A methionine sits on a helix of the target, an HTH TetR-type domain-containing protein from Actinomycetes, offering a flexible, nonpolar side chain in a site that also holds several arginines. Its partner here is a 66-residue minibinder.

Target sequence: MPPNPERRTQILDAAIDILCDDGVGGLTHRQVDSRAGVPAGTTSNYFRTRQALLEATAQRTVDLHWQRVEMLQSAIGPLSRDALKALMIRMLEPDERTRRFTLARFELFMESTRREELRPLMKELQAAAVKSATLIIEAAGFTPTPQRMDELSRLLNGFVFSNLTIAPDSGALDAAGLVDRLLSAFLD

Starting binder: GRKIYFIYFDFPGPFIVDIEEGGKLTKRQMKILKKLLKQAEEELIDEDREEYDEAKEAIEAAIAAS

Computed backbone of the complex, before any changes:
Amino acid sequence: MPPNPERRTQILDAAIDILCDDGVGGLTHRQVDSRAGVPAGTTSNYFRTRQALLEATAQRTVDLHWQRVEMLQSAIGPLSRDALKALMIRMLEPDERTRRFTLARFELFMESTRREELRPLMKELQAAAVKSATLIIEAAGFTPTPQRMDELSRLLNGFVFSNLTIAPDSGALDAAGLVDRLLSAFLD
Amino acid sequence: GRKIYFIYFDFPGPFIVDIEEGGKLTKRQMKILKKLLKQAEEELIDEDREEYDEAKEAIEAAIAAS
């Protein structure tokens, strides 16, 4: 049976949802079949091993990040500094849907430390994320160097990770103040 | 200039639009923005409604002016 691209995407989007809800440990062919609403055995027809399923899921996240880059390149217009700040605050304090997908991304990054075949995919995902951030920051009138964008990205990843895992009940984050400091340090 | 906040409900996160009053949109921008509005409406939750309505109004006005 030749693969159906729409079914393949349906399966992989269900796989991302499982990463969000249950982490890598929950990512099994059986759970994906159930979550995607497809007959038992369907996922194994597309991805014979758990490793193949995990790699394809990581590639799907890469593809989604590049879709965001394409949309930004096509539709983003000039941004005020206030608009950039508001967006950065949203990234630091994401809504529930974005929070879940961010956790799935962290799950994949952690797996890449133990699965060398995932490293190129996670490197590409990070490159797409940095590209989208660069487009946004350039739209706000800055001309950041690649080094500054790499530094900012690492700091944001670290802060978001801590905010989502260690400090969810430690009180309100001063996201606005943090964004002001980051913009001053890396874009001024 | 006008500030417009627009939230994606799909991975990997929100998309923001800041449209200056009287600015013109390309045909490609109009197409993508219409698609984004439709997608956001399908996943809209009550707490996002005010921001979505503001973004929708501004985007539709910019499309009409283009």

All structures and binding outcomes below are computational estimates, and none has been measured. Initially, the binder's Tyr8, Phe15 and Leu36 gather around that methionine, target Met71, while acidic residues on its second helix pair with target Arg90 and Arg97. Each step mutates the current lead, the best binder so far.

The first step combines Y5L, D10L and D18M. Binder Tyr5 grazes target Asp82, Ala83 and Ala86, and binder Asp10 grazes target Phe101. Asp18, on the binder's second strand, hydrogen-bonds to target Ser80 and rests against Leu79 and Ala83. If we introduce all three, we see looser predicted binding. No reliable pose emerges, so losing the Ser80 bonds is only one possible cause. The starting design remains the current lead.

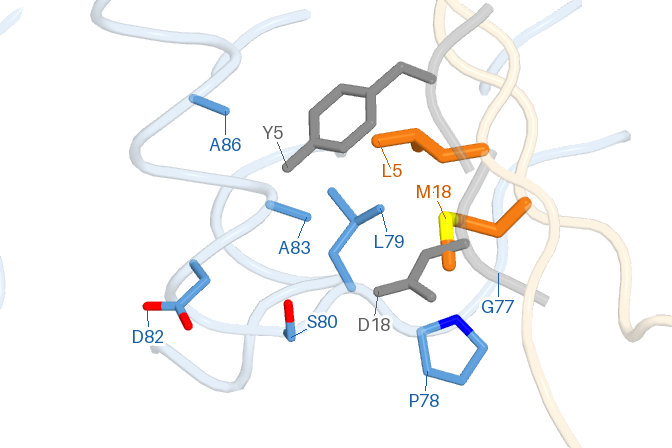
D18M and Y5L near target Leu79, Ser80, Asp82 and Ala83, with old side chains gray, new ones orange and target residues blue. Here and below, any dashes link polar atoms that lie close in one sampled model; the text goes by what most predictions agree on, which may be fewer bonds.

Next, L36K changes a first-helix leucine that touches target Met71. Once it is in the sequence, predicted affinity is essentially unchanged. The lysine still meets Met71, probably through the hydrocarbon stretch below its charge. The current lead keeps leucine.

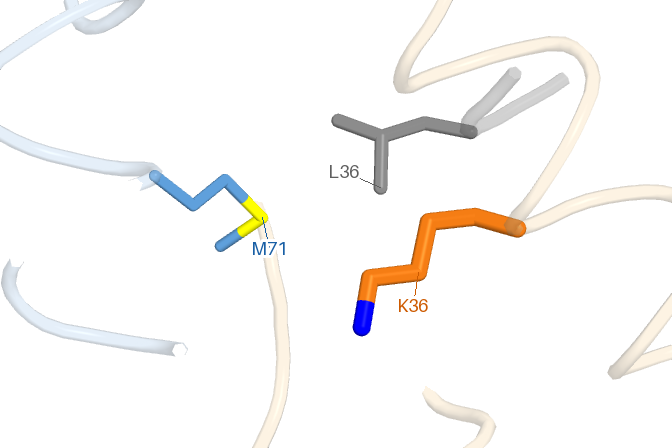
L36K beside target Met71.

P12Q replaces a proline that lies against target His65 and Arg68, in the loop between the binder's strands. The computed verdict is favorable. Gln12 hydrogen-bonds to target Gln67 and, through its backbone, to Arg68. Nearby, binder Phe9 reaches target Met71, while binder Phe11 leaves target Thr61 and His65. A flexible, polar residue plausibly suits this polar patch, and P12Q is carried forward.

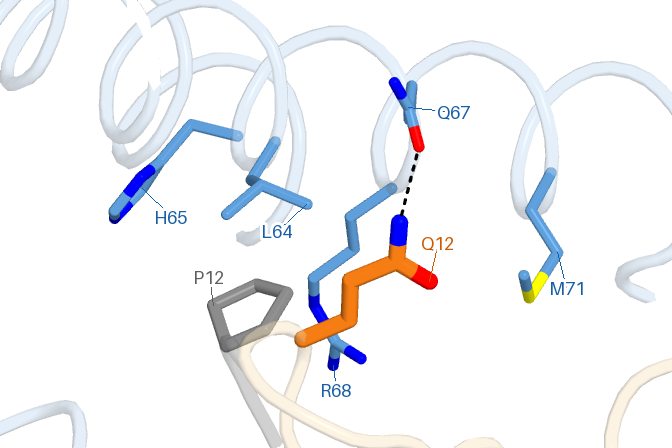
P12Q among target His65, Gln67 and Arg68.

R2I and P14S come together. Binder Arg2 skims target Pro78 and Ser80, and the backbone of binder Pro14 hydrogen-bonds to target Arg68. Given both, the binder is expected to bind far worse, and the pair is discarded. The complex cannot be modelled with confidence. Proline may hold the loop in shape, but the two effects cannot be separated.

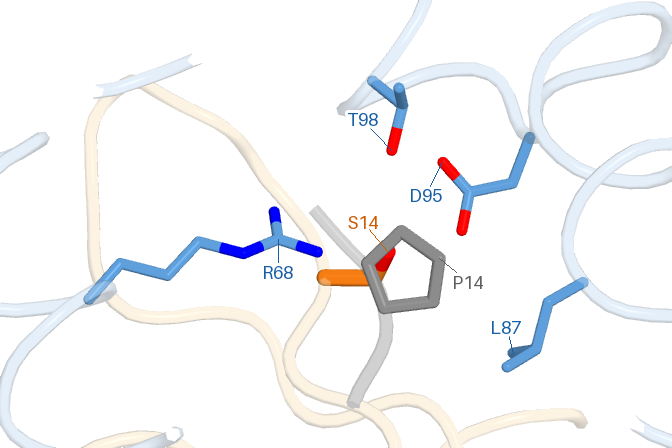
P14S with target Arg68, Leu87, Asp95 and Thr98.

F11G removes a loop ring that nestles against the target's Asp13, Ile16, Leu64 and Phe101. This variant is one to drop, with far weaker predicted binding. No dependable pose remains. In this loop sequence, glycine probably both sacrifices packing and adds unwanted freedom.

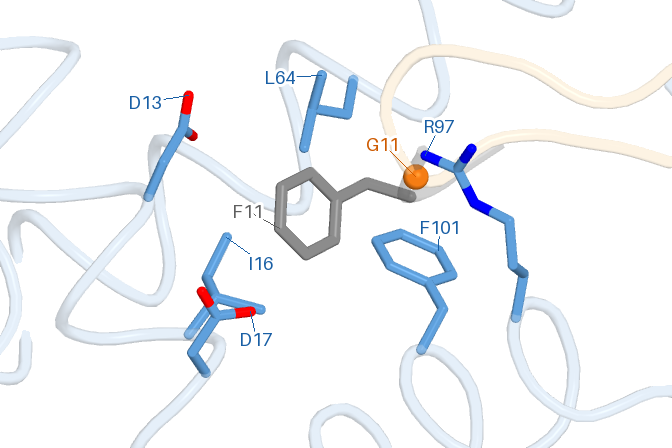
F11G facing target Asp13, Ile16, Leu64 and Phe101.

Another step joins I45V, D48Y and E51Q. Binder Ile45 leans on target Arg97, while binder Asp48 and Glu51 form salt bridges with target Arg97 and Arg90, respectively. With these mutations, we see steady predicted binding. Val45 keeps its contact, Tyr48 lies against target Asp95 and Arg97 and hydrogen-bonds to the former, and Gln51 finds no lasting partner. The tyrosine may offset the lost bridges. The set is not retained.

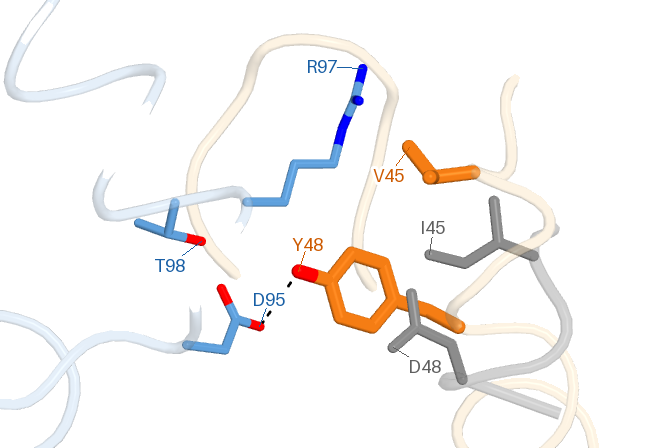
D48Y and I45V near target Asp95, Arg97 and Thr98.

E43S alters a first-helix residue whose backbone hydrogen-bonds to target Arg97. With serine in place, computed affinity is lower, so glutamate stays. The backbone bond survives, but Arg97 loses its packing with binder Ile45 and touches binder Tyr8 instead. Removing a nearby negative charge may let the arginine shift.

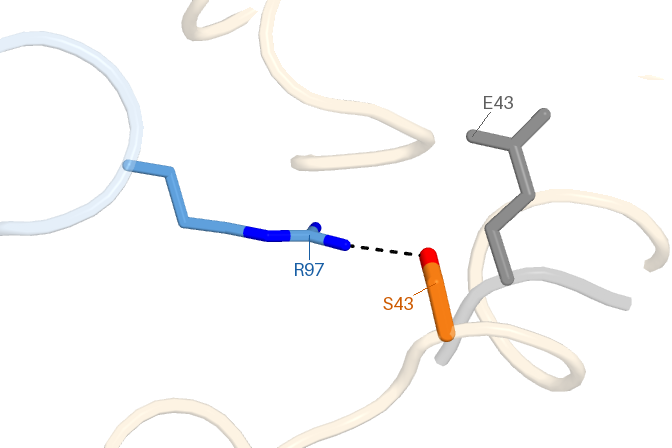
E43S beside target Arg97.

F6T and D48E change a first-strand ring lying across target Ala86, Leu87 and Arg90, and the aspartate paired with target Arg97. The predicted verdict is unfavorable, and neither is kept. Thr6 makes no stable contact, and the binder's Ile16 slips from target Leu79 and Ala83. Glu48 preserves the bridge but approaches the like-charged target Asp95. Lost aromatic packing is a plausible cause, though it is not isolated.

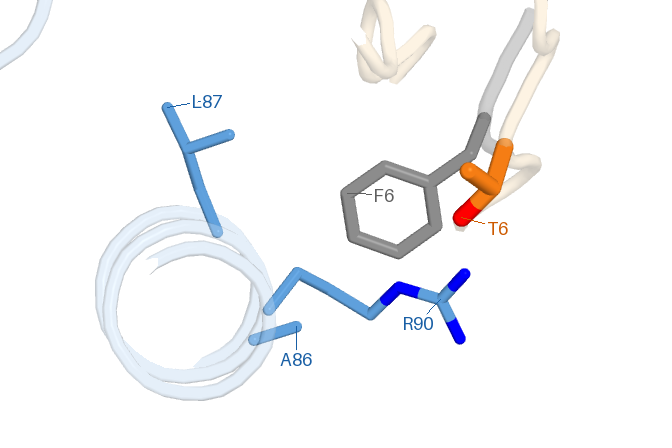
F6T opposite target Ala86, Leu87 and Arg90.

E51M replaces the second-helix glutamate that pairs with target Arg90. Given this mutation, the binder is predicted to bind far worse, and the current lead stands. No trustworthy pose results. The missing charge cannot be the whole explanation, since glutamine was tolerated here alongside I45V and D48Y. The position may prefer a polar residue, or those companions may have compensated.

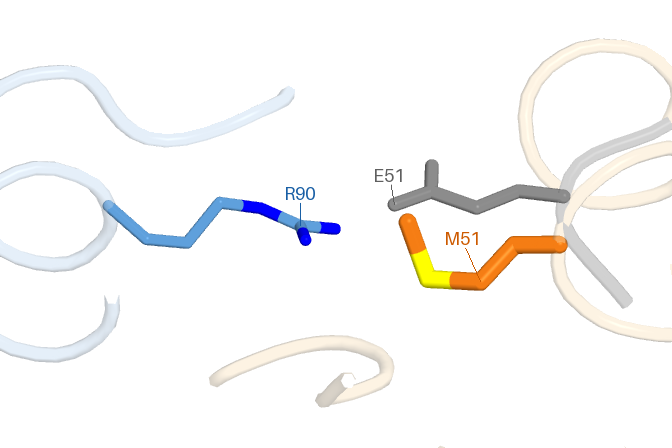
E51M beside target Arg90.

Y8P, D10P and F11G rework the loop together. In the current lead, Tyr8 hydrogen-bonds to target Arg90 and Arg97 and touches Asp95. Binder Asp10 forms a salt bridge with target Arg97, and binder Phe11 covers the patch around target Leu64. The variant brings no predicted gain or loss and is set aside. Pro8 has no steady contact, Pro10 rests on Arg97, and Gly11 only brushes target Phe101. The contacts do not explain why F11G is now tolerated, but the prolines may stiffen a loop that glycine alone loosens.

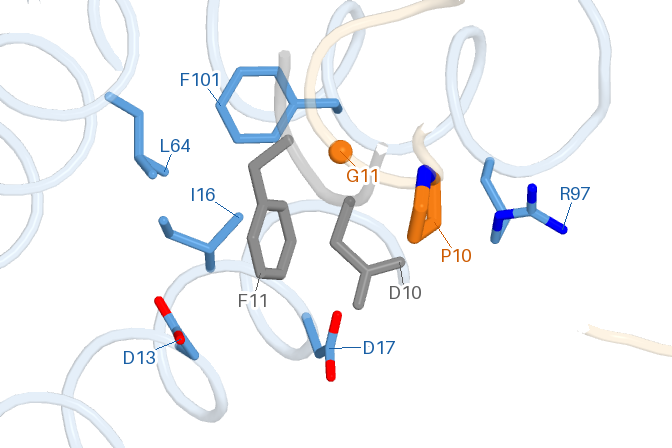
F11G and D10P near target Leu64, Arg97 and Phe101.

D10E lengthens the loop aspartate paired with target Arg97 by one methylene group. If we introduce it, we see much looser predicted binding, so it is rejected. No convincing pose is available to explain this. Because the charge is conserved, and proline was tolerated in combination, local geometry seems the likelier issue.

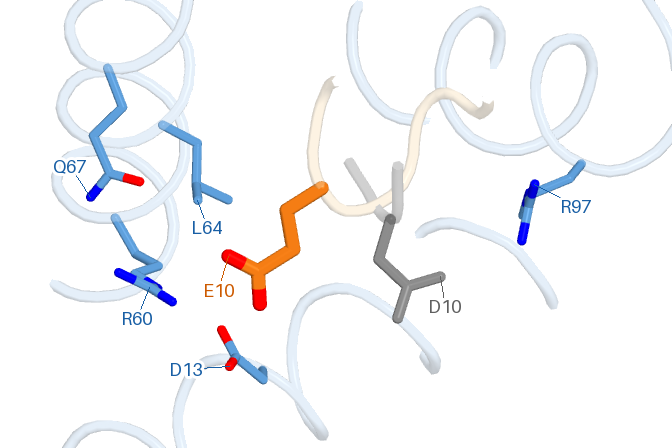
D10E among target Asp13, Arg60, Gln67 and Arg97.

D18E makes the same extension on the second strand, where aspartate bonds to target Ser80 and touches Leu79 and Ala83. Once it is in the sequence, predicted affinity is much higher. Glu18 keeps the hydrogen bonds to the backbone and side chain of Ser80 and now packs against that serine. Its longer reach may improve the bonding geometry, although the contacts change little for so large an effect. D18E joins the current lead.

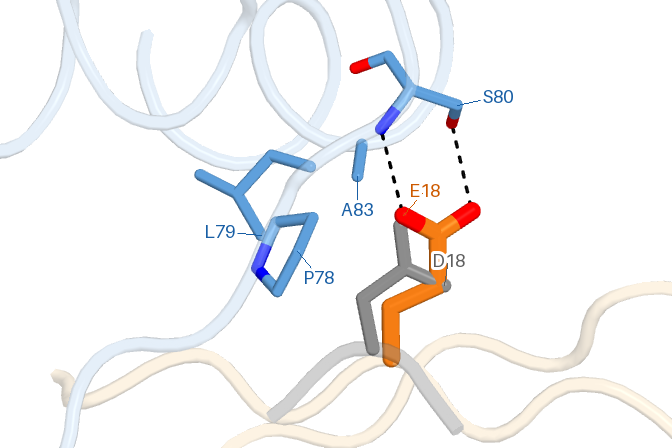
D18E with target Pro78, Leu79, Ser80 and Ala83.

F11R, F15V and I16M change three hydrophobic binder residues. Phe11 covers the target's Leu64 patch, Phe15 meets target Met71, Leu72 and Ala75, and binder Ile16 meets target Leu79, Ala83 and Leu87. The computed verdict is strongly unfavorable, and all are dropped. Arg11 gains a salt bridge to target Asp17 but loses the target's Ile16, Val15 reaches only Met71, and Met16 keeps its predecessor's partners. Losing both rings may outweigh the new bridge, though no single mutation can be blamed.

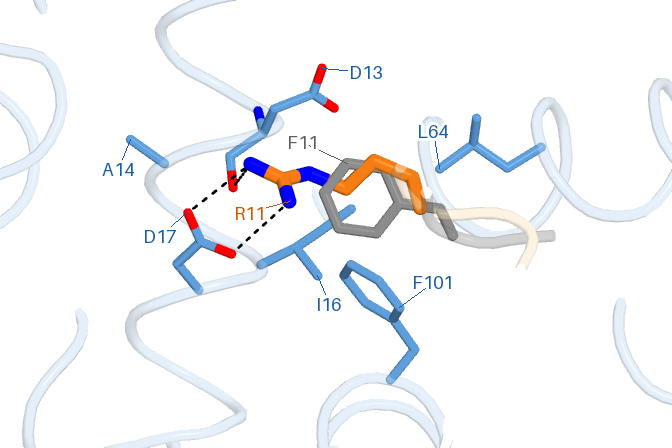
F11R facing target Asp13, Asp17, Leu64 and Phe101.

L36I reshapes the first-helix leucine against target Met71. With it, the binder is expected to bind about as before. Ile36 keeps the contact, suggesting that either shape fits. Elsewhere, binder Asp10 switches from target Arg97 to Arg68, and binder Gln12 loses hydrogen bonds to target Gln67 and Arg68. The current lead is unchanged.

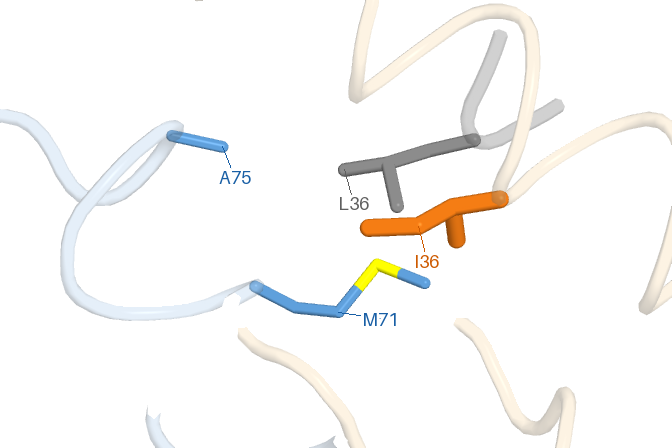
L36I near target Met71 and Ala75.

L36I is then paired with I32A, which shortens a first-helix side chain touching target Ser74 and Ala75. This variant is a keeper, predicted to bind better. Both positions retain their partners, binder Gln29 and Leu33 now reach Ala75, and backbone bonding to target Arg68 passes from binder Gln12 to Gly13. Since L36I alone was neutral, alanine probably makes the difference, perhaps by letting the helix settle closer. Both mutations are carried forward.

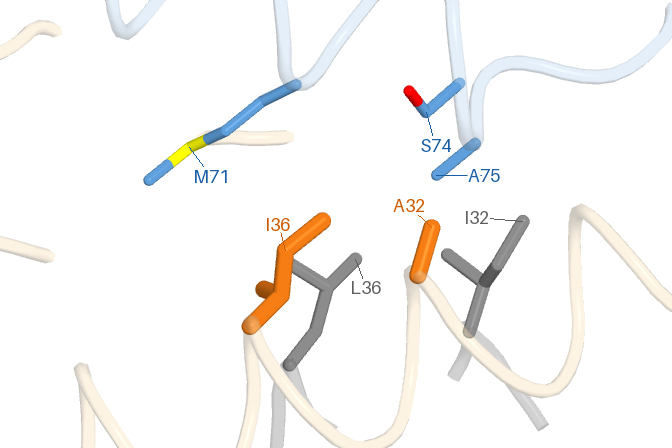
I32A and L36I along target Met71, Ser74 and Ala75.

Y8P, F9L and D48E are made together. Binder Tyr8 engages target Arg90, Asp95 and Arg97, binder Phe9 touches target Met71, and binder Asp48 pairs with Arg97. Introducing them, we see tighter predicted binding, and all are kept. Pro8 scarcely reaches Arg97, Leu9 stays on Met71, and Glu48 holds the bridge despite nearby Asp95. Binder Ile4, Asp10 and Gln12 gain contacts with target Asp82, Arg97 and Arg68, respectively. The loop may be better seated, but the credit belongs to the set.

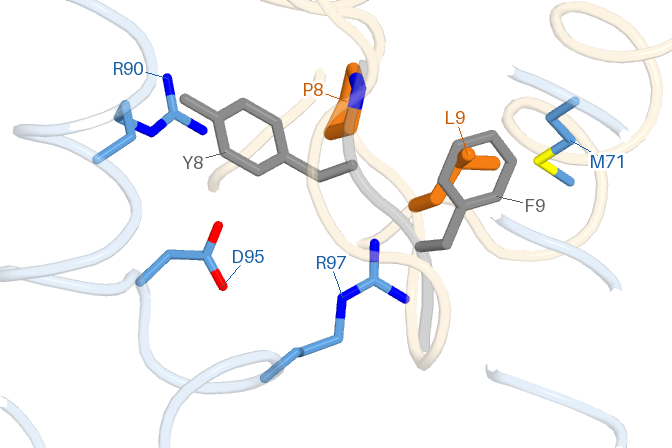
Y8P and F9L near target Met71, Arg90, Asp95 and Arg97.

The best design overall carries Y8P, F9L, P12Q, D18E, I32A, L36I and D48E. Its interface is modelled with confidence, and it is predicted to bind far better than the start.

Final binder: GRKIYFIPLDFQGPFIVEIEEGGKLTKRQMKALKKILKQAEEELIDEEREEYDEAKEAIEAAIAAS

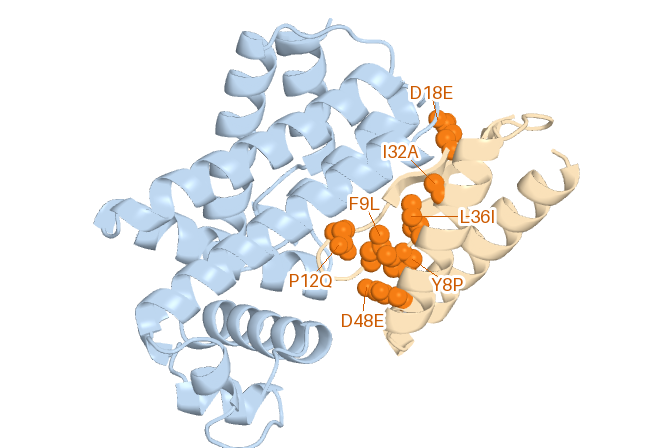
The whole final complex, with the target pale blue, the binder pale orange and side chains that differ from the start as orange spheres.

Against this target, the predictions favor a hydrophobic center with polar edges. Binder Phe6, Phe11 and Phe15 supply rings for the patches around target Leu87, Leu64 and Met71, supported by aliphatic side chains at binder positions 9, 16 and 36. A small residue at binder position 32 appears to suit the close approach to target Ala75. At the edges, the favored binder residues are glutamine at 12 for target Gln67, glutamate at 18 for target Ser80, and acids at 10, 43, 48 and 51 near target Arg97 and Arg90.

The predictions argue against glutamate at binder position 10, serine at 43, methionine at 51 and glycine alone at 11. They also disfavor the combinations that shrink binder Phe6 or Phe15, replace Pro14 or make position 18 nonpolar. Context matters throughout, since the same extra methylene is strongly favored at one aspartate and strongly disfavored at another.